The target is a rubrerythrin diiron-binding domain-containing protein from Caldisericota.

Target sequence: MDKRQSILVEAMEIELNGIELYKSASEKTDDSQARKAFMFLSNEELKHYNTLKKIFDSISKGNGFKIELPIFEVPSFDKIFSDDFRANLKGKNFEFSAISTGMLLEKASINFYRKQKENSITEKEKELFETLEKWEEEHLRILERDYNDIKEKFWIDNKFYPF

Starting binder sequence: VNEALRYVLRELREILDALARSSDPSKFAKNPAFGDDDDDDDDDDADLARRILRIAEDIAAFLERLLQ

Computed backbone of the complex, before any changes:
Amino acid sequence: MDKRQSILVEAMEIELNGIELYKSASEKTDDSQARKAFMFLSNEELKHYNTLKKIFDSISKGNGFKIELPIFEVPSFDKIFSDDFRANLKGKNFEFSAISTGMLLEKASINFYRKQKENSITEKEKELFETLEKWEEEHLRILERDYNDIKEKFWIDNKFYPF
Amino acid sequence: VNEALRYVLRELREILDALARSSDPSKFAKNPAFGDDDDDDDDDDADLARRILRIAEDIAAFLERLLQ
């Protein structure tokens, strides 16, 4: 397995972890708005995984990067968490952990796609990875907004905040 | 970059360790379904917390390799 395929396998494993992370958060939360948002994010990670798998399979067949661009879905939500959820964050450890870990996931994916874009030889490779990078940047922006919205209150509600 | 990453991992470890501790059956044995076995129904939450932390660590290691 060559170097490009080894990195693709590693990225695919990270995307599988993302699917599990968001699906688990969807199943654990009792906030119906967050449940739908986490399931949406899990499905988006599945699309990332399938895209990487198509690239891997195409390389394995000797066809190079013969790949359709994935369809970007605009989220139907501005915020992951409802107003009721944000009013009391005591005991919401899974939900907070999911968005924190999700931010790490999206940052890793962005850097991966950016590096693959920089290493691309053809224009269609560059376009694919640029599209995927922009797609992940939208997910990161959503996660960061909610994280920044709630992080100080989460620490106050769950332990004494020293600042 | 590496400092921000370490901060997020430390934050996650604190949260998920606290969740794993709060799932301790000796601490929260309100359920009268305590039977003849000593198996702990709250271990599913503790296991999930540990799995999330492992996922976060794997992602962080991958990101560090990407950044050099």
């Amino acid at each position: 397995m060559d170097k490009r395929q080894s990195i693709l396998v590693e990225a695919m494993e990270i995307e599988l972890n993302g699917i599990e992370l968001y699906k688990s958060a969807s199943e654990k939360t009792d906030d119906s708005q967050a449940r739908k948002a986490f399931m949406f994010l899990s499905n988006e990670e599945l699309k990332h995984y399938n895209t990487l798998k198509k690239i891997f399979d195409s390389i394995s067949k000797g066809n190079g990067f013969k790949i359709e661009l994935p369809i970007f879905e605009v989220p139907s939500f501005d915020k992951i968490f409802s107003d009721d959820f944000r009013a009391n964050l005591k005991g919401k450890n899974f939900e907070f952990s999911a968005i924190s870990t999700g931010m790490l996931l999206e940052k890793a994916s962005i850097n991966f796609y950016r590096k693959q874009k920089e290493n691309s030889i053809t224009e269609k490779e560059k376009e694919l990875f640029e599209t995927l990078e922009k797609w992940e940047e939208e997910h990161l922006r959503i996660l960061e907004r909610d994280y920044n919205d709630i992080k100080e209150k989460f620490w106050i509600d769950n332990k004494f905040y020293p600042f | 970059v590496n400092e921000a990453l370490r901060y997020v991992l430390r934050e996650l470890r604190e949260i998920l360790d606290a969740l794993a501790r709060s799932s301790d059956p000796s601490k929260f044995a309100k359920n009268p379904a305590f039977g003849d076995d000593d198996d702990d129904d709250d271990d599913d939450d503790a296991d999930l917390a540990r799995r999330i932390l492992r996922i976060a660590e794997d992602i962080a290691a991958f990101l560090e390799r990407l950044l050099q």

Every structure and outcome here is a computed prediction, and none rests on measurement.

Trial 1 gives the binder leucine in place of Arg51 and alanine in place of Arg54. Arg51 forms a salt bridge with the target's Glu20, while Arg54 has no steady partner. The variant is expected to be a weaker binder than the parent sequence, the best design so far. It cannot be placed reliably on the target, but losing the charge pair is a plausible cause.

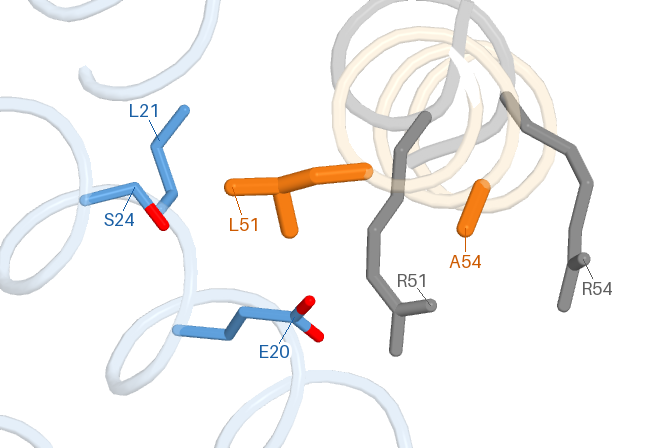
Leucine 51 and alanine 54 overlaid on the parent's pose near target Glu20, with old side chains gray, new ones orange and target residues blue. These views use one predicted model apiece and draw its polar contacts as dashes; the discussion ignores those that don't recur across predictions.

Trial 2 puts asparagine in place of Leu19, valine in place of Arg51 and valine in place of Ile59. On the target, Leu19 touches Asn93 and Phe94, Arg51 pairs with Glu20, and Ile59 meets Ile14, Leu104 and Leu105. A much weaker binder is expected. No dependable complex emerges, and with both binder helices altered, the blame cannot be assigned.

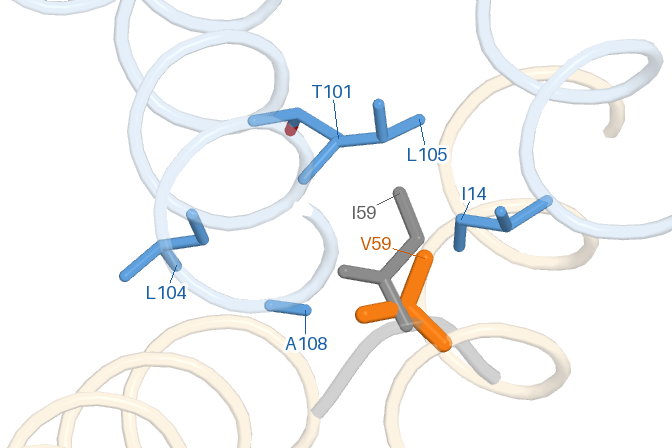
Valine in place of Ile59, with target Ile14, Leu104 and Leu105.

Trial 3 tests tyrosine in place of Phe62 and lysine in place of Leu67. Phe62 lies against target Glu10, Ala11, Ile14 and Phe112, whereas Leu67 only grazes Asn111. This design is expected to be a far weaker binder. Its position on the target is uncertain. A hydroxyl may suit that largely nonpolar patch poorly, though the lysine could also be responsible.

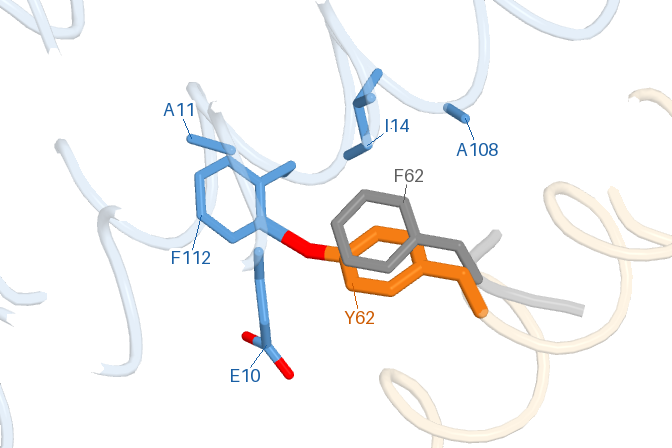
Tyrosine in place of Phe62, with target Glu10, Ala11, Ile14 and Phe112.

Trial 4 has methionine in place of Glu11 and serine in place of Ile15. Glu11 hydrogen-bonds to target Tyr147 and Trp155, and Ile15 touches Asn93, Phe96, Phe154 and Trp155. The pair is expected to make a weaker binder. There is no trustworthy model of the new contacts, but the first helix probably gives up both hydrogen bonds and nonpolar packing.

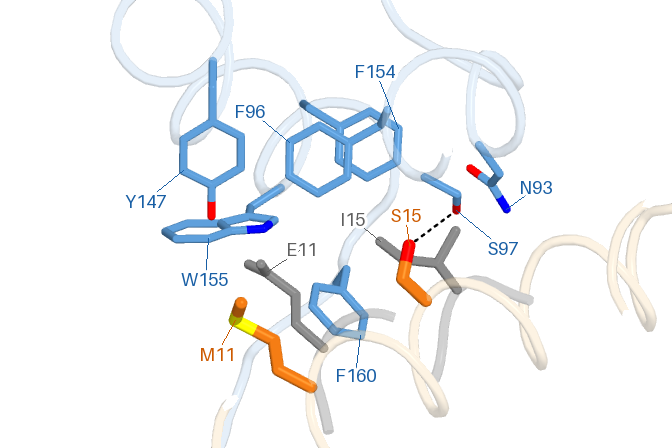
Methionine 11 and serine 15, with target Phe96, Tyr147, Phe154 and Trp155.

Trial 5 repeats methionine in place of Glu11, now with glutamine in place of Arg65, the salt-bridge partner of target Glu10. The expectation is a much weaker binder. Again the binding mode is unresolved. Removing polar anchors from both helices may explain the loss, although neither mutation is tested alone.

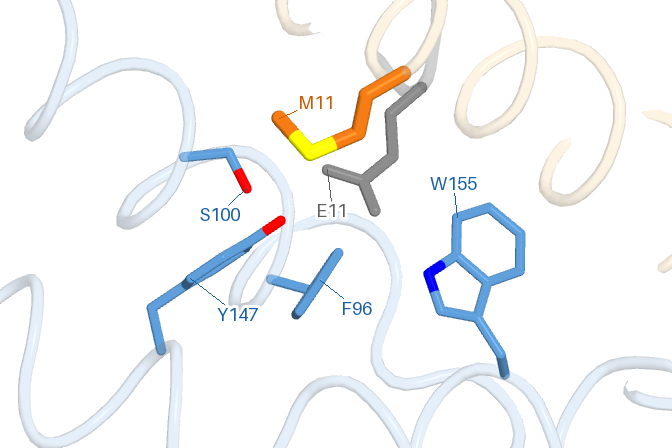
Methionine in place of Glu11, overlaid on the parent's pose beside target Phe96, Tyr147 and Trp155.

Trial 6 introduces tyrosine in place of Leu48, which touches target Lys28 and Phe94, and valine in place of Ile59, which touches Ile14, Leu104 and Leu105. The result is expected to be a stronger binder and becomes the parent sequence. Tyr48 keeps the leucine's partners, reaches target Ser24 and hydrogen-bonds to the backbone of Phe94. Val59 loses contact with Ile14, and the binder's Arg54 now pairs with target Glu20. The tyrosine's ring and hydroxyl offer a likely explanation, but its effect is not separated from the valine's.

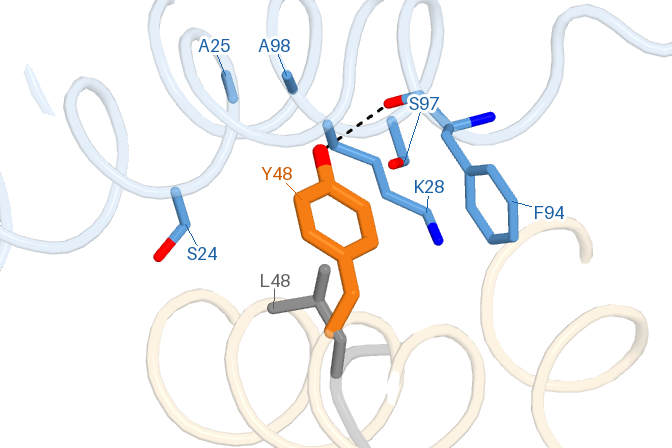
Tyrosine in place of Leu48, with target Ser24, Lys28 and Phe94.

Trial 7 combines glutamate in place of Ala4, alanine in place of Arg51 and leucine in place of Ala56. Ala4 makes no lasting contact, Arg51 bonds to target Glu20 and Ser24, and Ala56 brushes Thr101 and Leu104. A weaker binder is expected. Leu56 settles against Thr101 and Glu4 stays free, but Ala51 hardly reaches Glu20. Like trials 1 and 2, this suggests that the arginine's polar bonds matter.

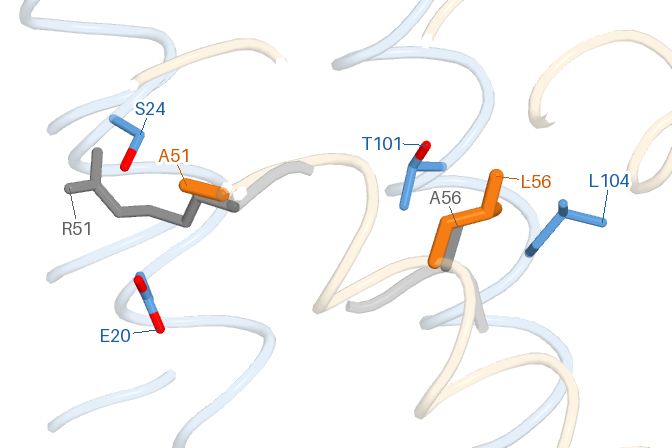
Alanine 51 and leucine 56, with target Glu20, Ser24, Thr101 and Leu104.

Trial 8 puts aspartate in place of Val8, which skims target Ser100, and phenylalanine in place of Ala49, which has no regular partner. This variant is expected to be a stronger binder, and both mutations carry forward. Asp8 forms a salt bridge with target Lys107, Phe49 lightly touches Ser97, and contacts shift along the binder's first helix. The new charge pair may help, though the ring could contribute too.

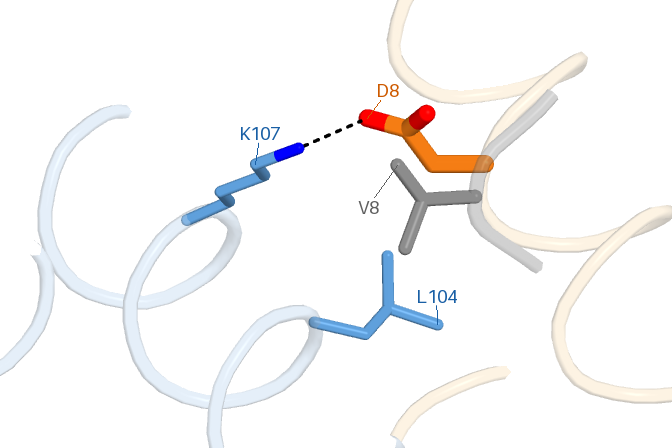
Aspartate in place of Val8 near target Leu104 and Lys107, with the old binder overlaid on the new pose.

Trial 9 tries lysine in place of Leu12, tryptophan in place of Asp41 and arginine in place of Val59. Leu12 rests on target Ser100, Thr101 and Leu104, and Val59 on Leu104 and Leu105, while Asp41 has no steady contact. The combination is expected to be a far weaker binder. No convincing complex is found. Long, charged side chains are probably costly to bury against the target's leucines.

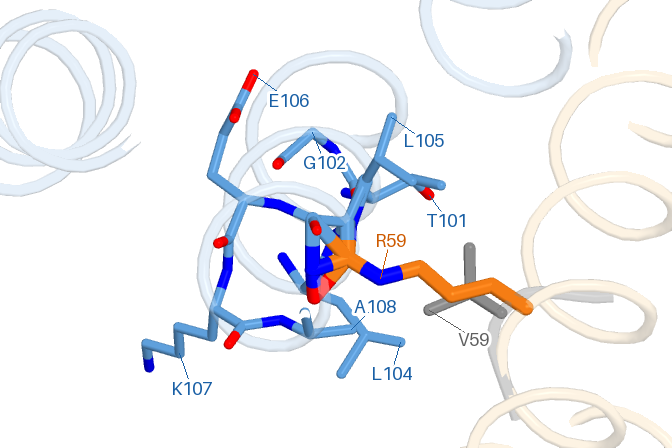
Arginine in place of Val59, with target Leu104, Leu105 and Ala108.

Trial 10 uses tyrosine in place of Leu12 and asparagine in place of Leu19. Leu12 touches target Ser100, Thr101 and Leu104, and Leu19 now meets Asn93, Phe96, Ser97 and Phe154. Together they are expected to give a weaker binder. Tyr12 keeps its neighbors and adds a hydrogen bond to Thr101, but Asn19 makes only glancing contacts. The packing lost at position 19 may outweigh that new bond.

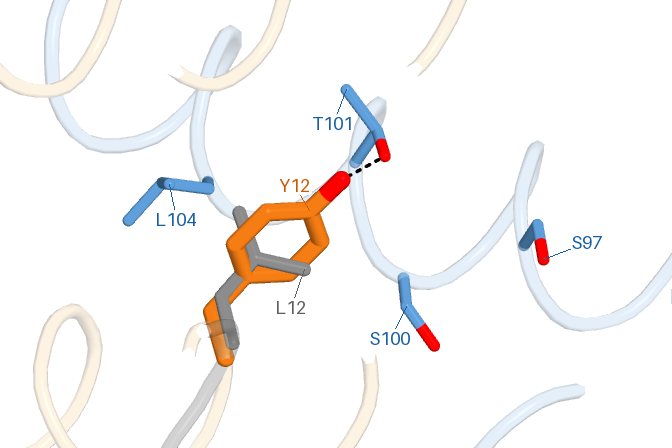
Tyrosine in place of Leu12, with target Ser100, Thr101 and Leu104.

Trial 11 puts leucine in place of each of Ile52, Ala56 and Phe62. On the target, Ile52 touches Ser97, Ala56 just reaches Thr101, and Phe62 covers Glu10, Ile14, Ala108 and Phe112. A stronger binder is expected, so all three leucines enter the parent sequence. Leu52 adds target Leu21, Leu56 engages Leu104, and Leu62 keeps the ring's nonpolar partners while leaving Glu10. Better hydrophobic fit along the second helix is the likely benefit, even though the binder's Asp8 loses its salt bridge.

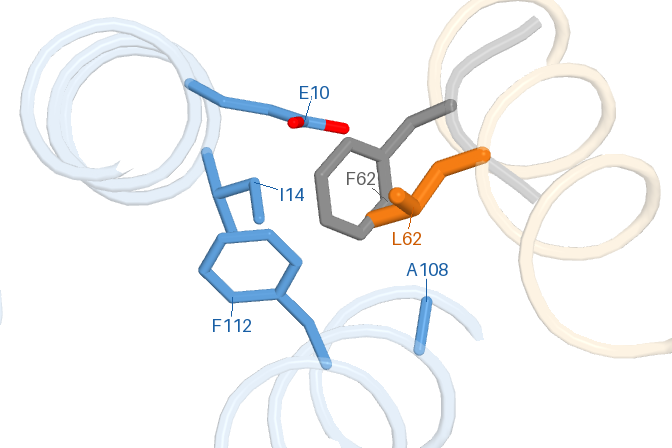
Leucine in place of Phe62, with target Glu10, Ile14, Ala108 and Phe112.

Trial 12 brings threonine in place of Leu12, methionine in place of Ala18 and leucine in place of Ser22. Of the old residues, only Leu12 consistently touches the target, at Ser100, Thr101 and Leu104. The design is expected to be a stronger binder and takes over as the parent sequence. Thr12 merely grazes Leu104, but Met18 reaches target Phe96, Ser97 and Phe160, and Leu22 meets Asn93. The binder's Asp8 also regains its salt bridge. New packing farther along the first helix seems to more than repay the loss at position 12.

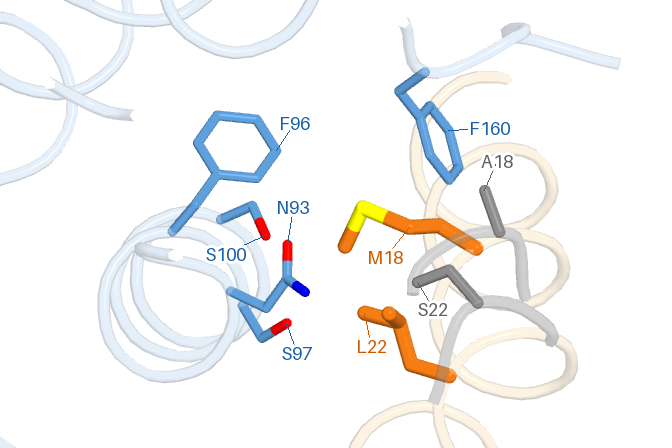
Methionine 18 and leucine 22 near target Asn93, Phe96 and Phe160, with the old binder overlaid on the new pose.

Trial 13 tests glutamine in place of Glu11 and tyrosine in place of Leu66. Glu11 now pairs with target Lys107 and Lys151, hydrogen-bonds to Tyr147 and touches Leu104. Leu66 lies against target Asn111, Phe112 and Lys115. The expected result is a weaker binder. Tyr66 keeps the same partners, while Gln11 has only a hydrogen bond to Lys107, which makes the missing negative charge the likelier cause.

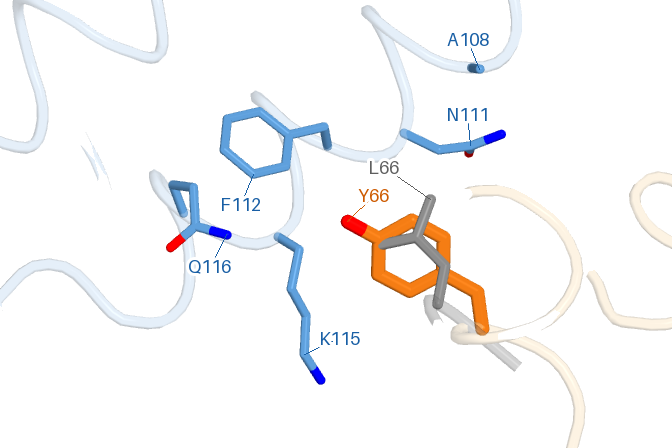
Tyrosine in place of Leu66, with target Asn111, Phe112 and Lys115.

Trial 14 has alanine in place of Asp17, which lacks a stable contact, and asparagine in place of Leu19, which by now only brushes target Ser97 and Thr101. This is expected to be about as strong a binder as the parent sequence, which stays. Asn19 hydrogen-bonds to Ser97, and the binder's Leu56 slips off target Leu104. Asparagine is probably tolerated here because Leu19 has less packing to lose than in trials 2 and 10.

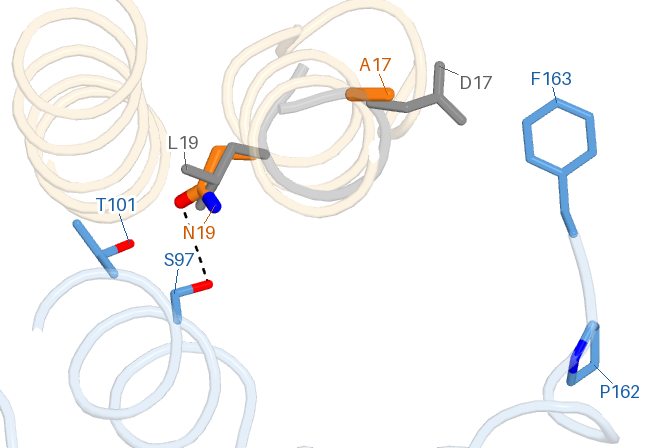
Alanine 17 and asparagine 19, with target Ser97, Thr101, Pro162 and Phe163.

Trial 15 puts glutamate in place of Leu62, which touches target Ile14, Ala108 and Phe112, and tyrosine in place of Leu63, which touches Ala108. The variant is expected to be a weaker binder. Tyr63 gains a hydrogen bond to the Ala108 backbone, but Glu62 finds no steady partner, and the binder's Leu66 loses target Phe112 and Lys115. A carboxylate facing this nonpolar patch plausibly loosens the end of the helix.

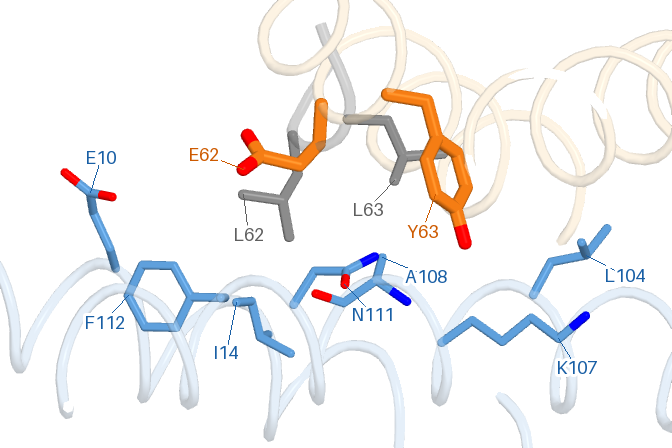
Glutamate 62 and tyrosine 63, with target Ile14, Ala108 and Phe112.

Trial 16 combines glutamate in place of Ala29, serine in place of Gly35 and asparagine in place of Asp58. The first two sit in the binder's loop without lasting target contacts, and Asp58 hydrogen-bonds to target Asn17. A binder of similar strength is expected, and the parent sequence is kept. The loop residues remain unengaged and Asn58 only skims Asn17, suggesting that this hydrogen bond adds little.

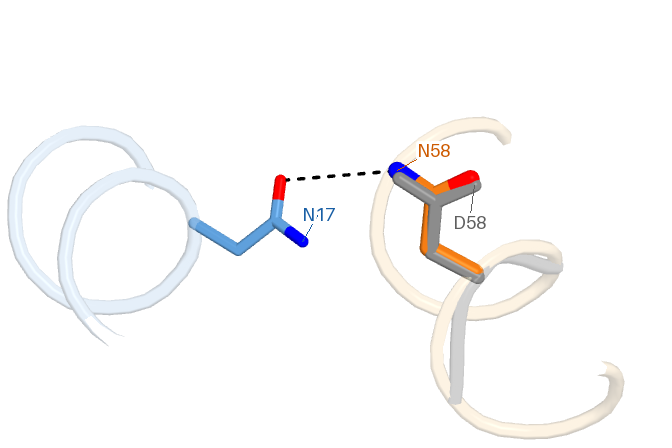
Asparagine in place of Asp58, with target Asn17.

Trial 17 tries phenylalanine in place of Tyr48 and leucine in place of Phe49. Tyr48 touches target Ser24, Ala25, Lys28 and Phe94 and bonds to the Phe94 backbone, while Phe49 now covers Asn93, Phe94 and Ser97. A weaker binder is expected. Phe48 preserves the packing but lacks the hydroxyl for the hydrogen bond, and Leu49 retains only Phe94. Either loss could account for the decline.

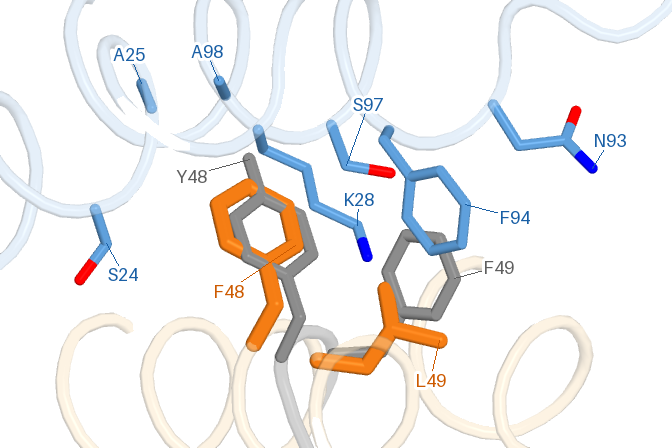
Phenylalanine 48 and leucine 49, with target Ser24, Lys28, Asn93, Phe94 and Ser97.

The best design overall comes from trial 12 and carries the mutations of trials 6, 8, 11 and 12. It is expected to be a much stronger binder than the starting design, and its interface is modelled with confidence.

Final binder sequence: VNEALRYDLRETREILDMLARLSDPSKFAKNPAFGDDDDDDDDDDADYFRRLLRILEDVAALLERLLQ

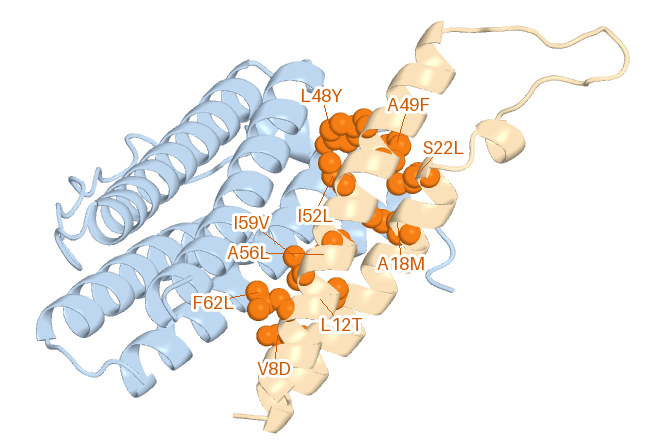
The whole final complex, with the target pale blue, the binder pale orange and side chains that differ from the start as orange spheres.

For this target, the predictions favor two helices with a nonpolar contact face flanked by matching charges. On the binder's second helix, aliphatic side chains at 52, 55, 56, 59, 62, 63 and 66 cover the target's Ile14, Leu21, Leu104, Leu105, Ala108 and Phe112. Tyrosine at 48 and phenylalanine at 49 suit the surface around target Phe94, where the tyrosine can bond to the backbone. On the first helix, isoleucine at 15 meets target Leu104, while methionine at 18 and leucine at 22 extend the interface to Phe96, Phe160 and Asn93.

The favored charges are acidic residues at binder positions 8 and 11 facing target Lys107, with 11 also reaching Lys151, and arginines at 51 and 65 facing target Glu20 and Glu10. The binder's Asp45 pairs with target Lys28, though no trial tests it. The predictions argue against neutralizing 11 or 51, putting charges at 12, 59 or 62, and trimming the aromatic pair at 48 and 49, with the caution that each lesson comes from combined mutations. Positions 17, 29, 35 and 58 appear more forgiving, as does 19 once 18 and 22 engage the target.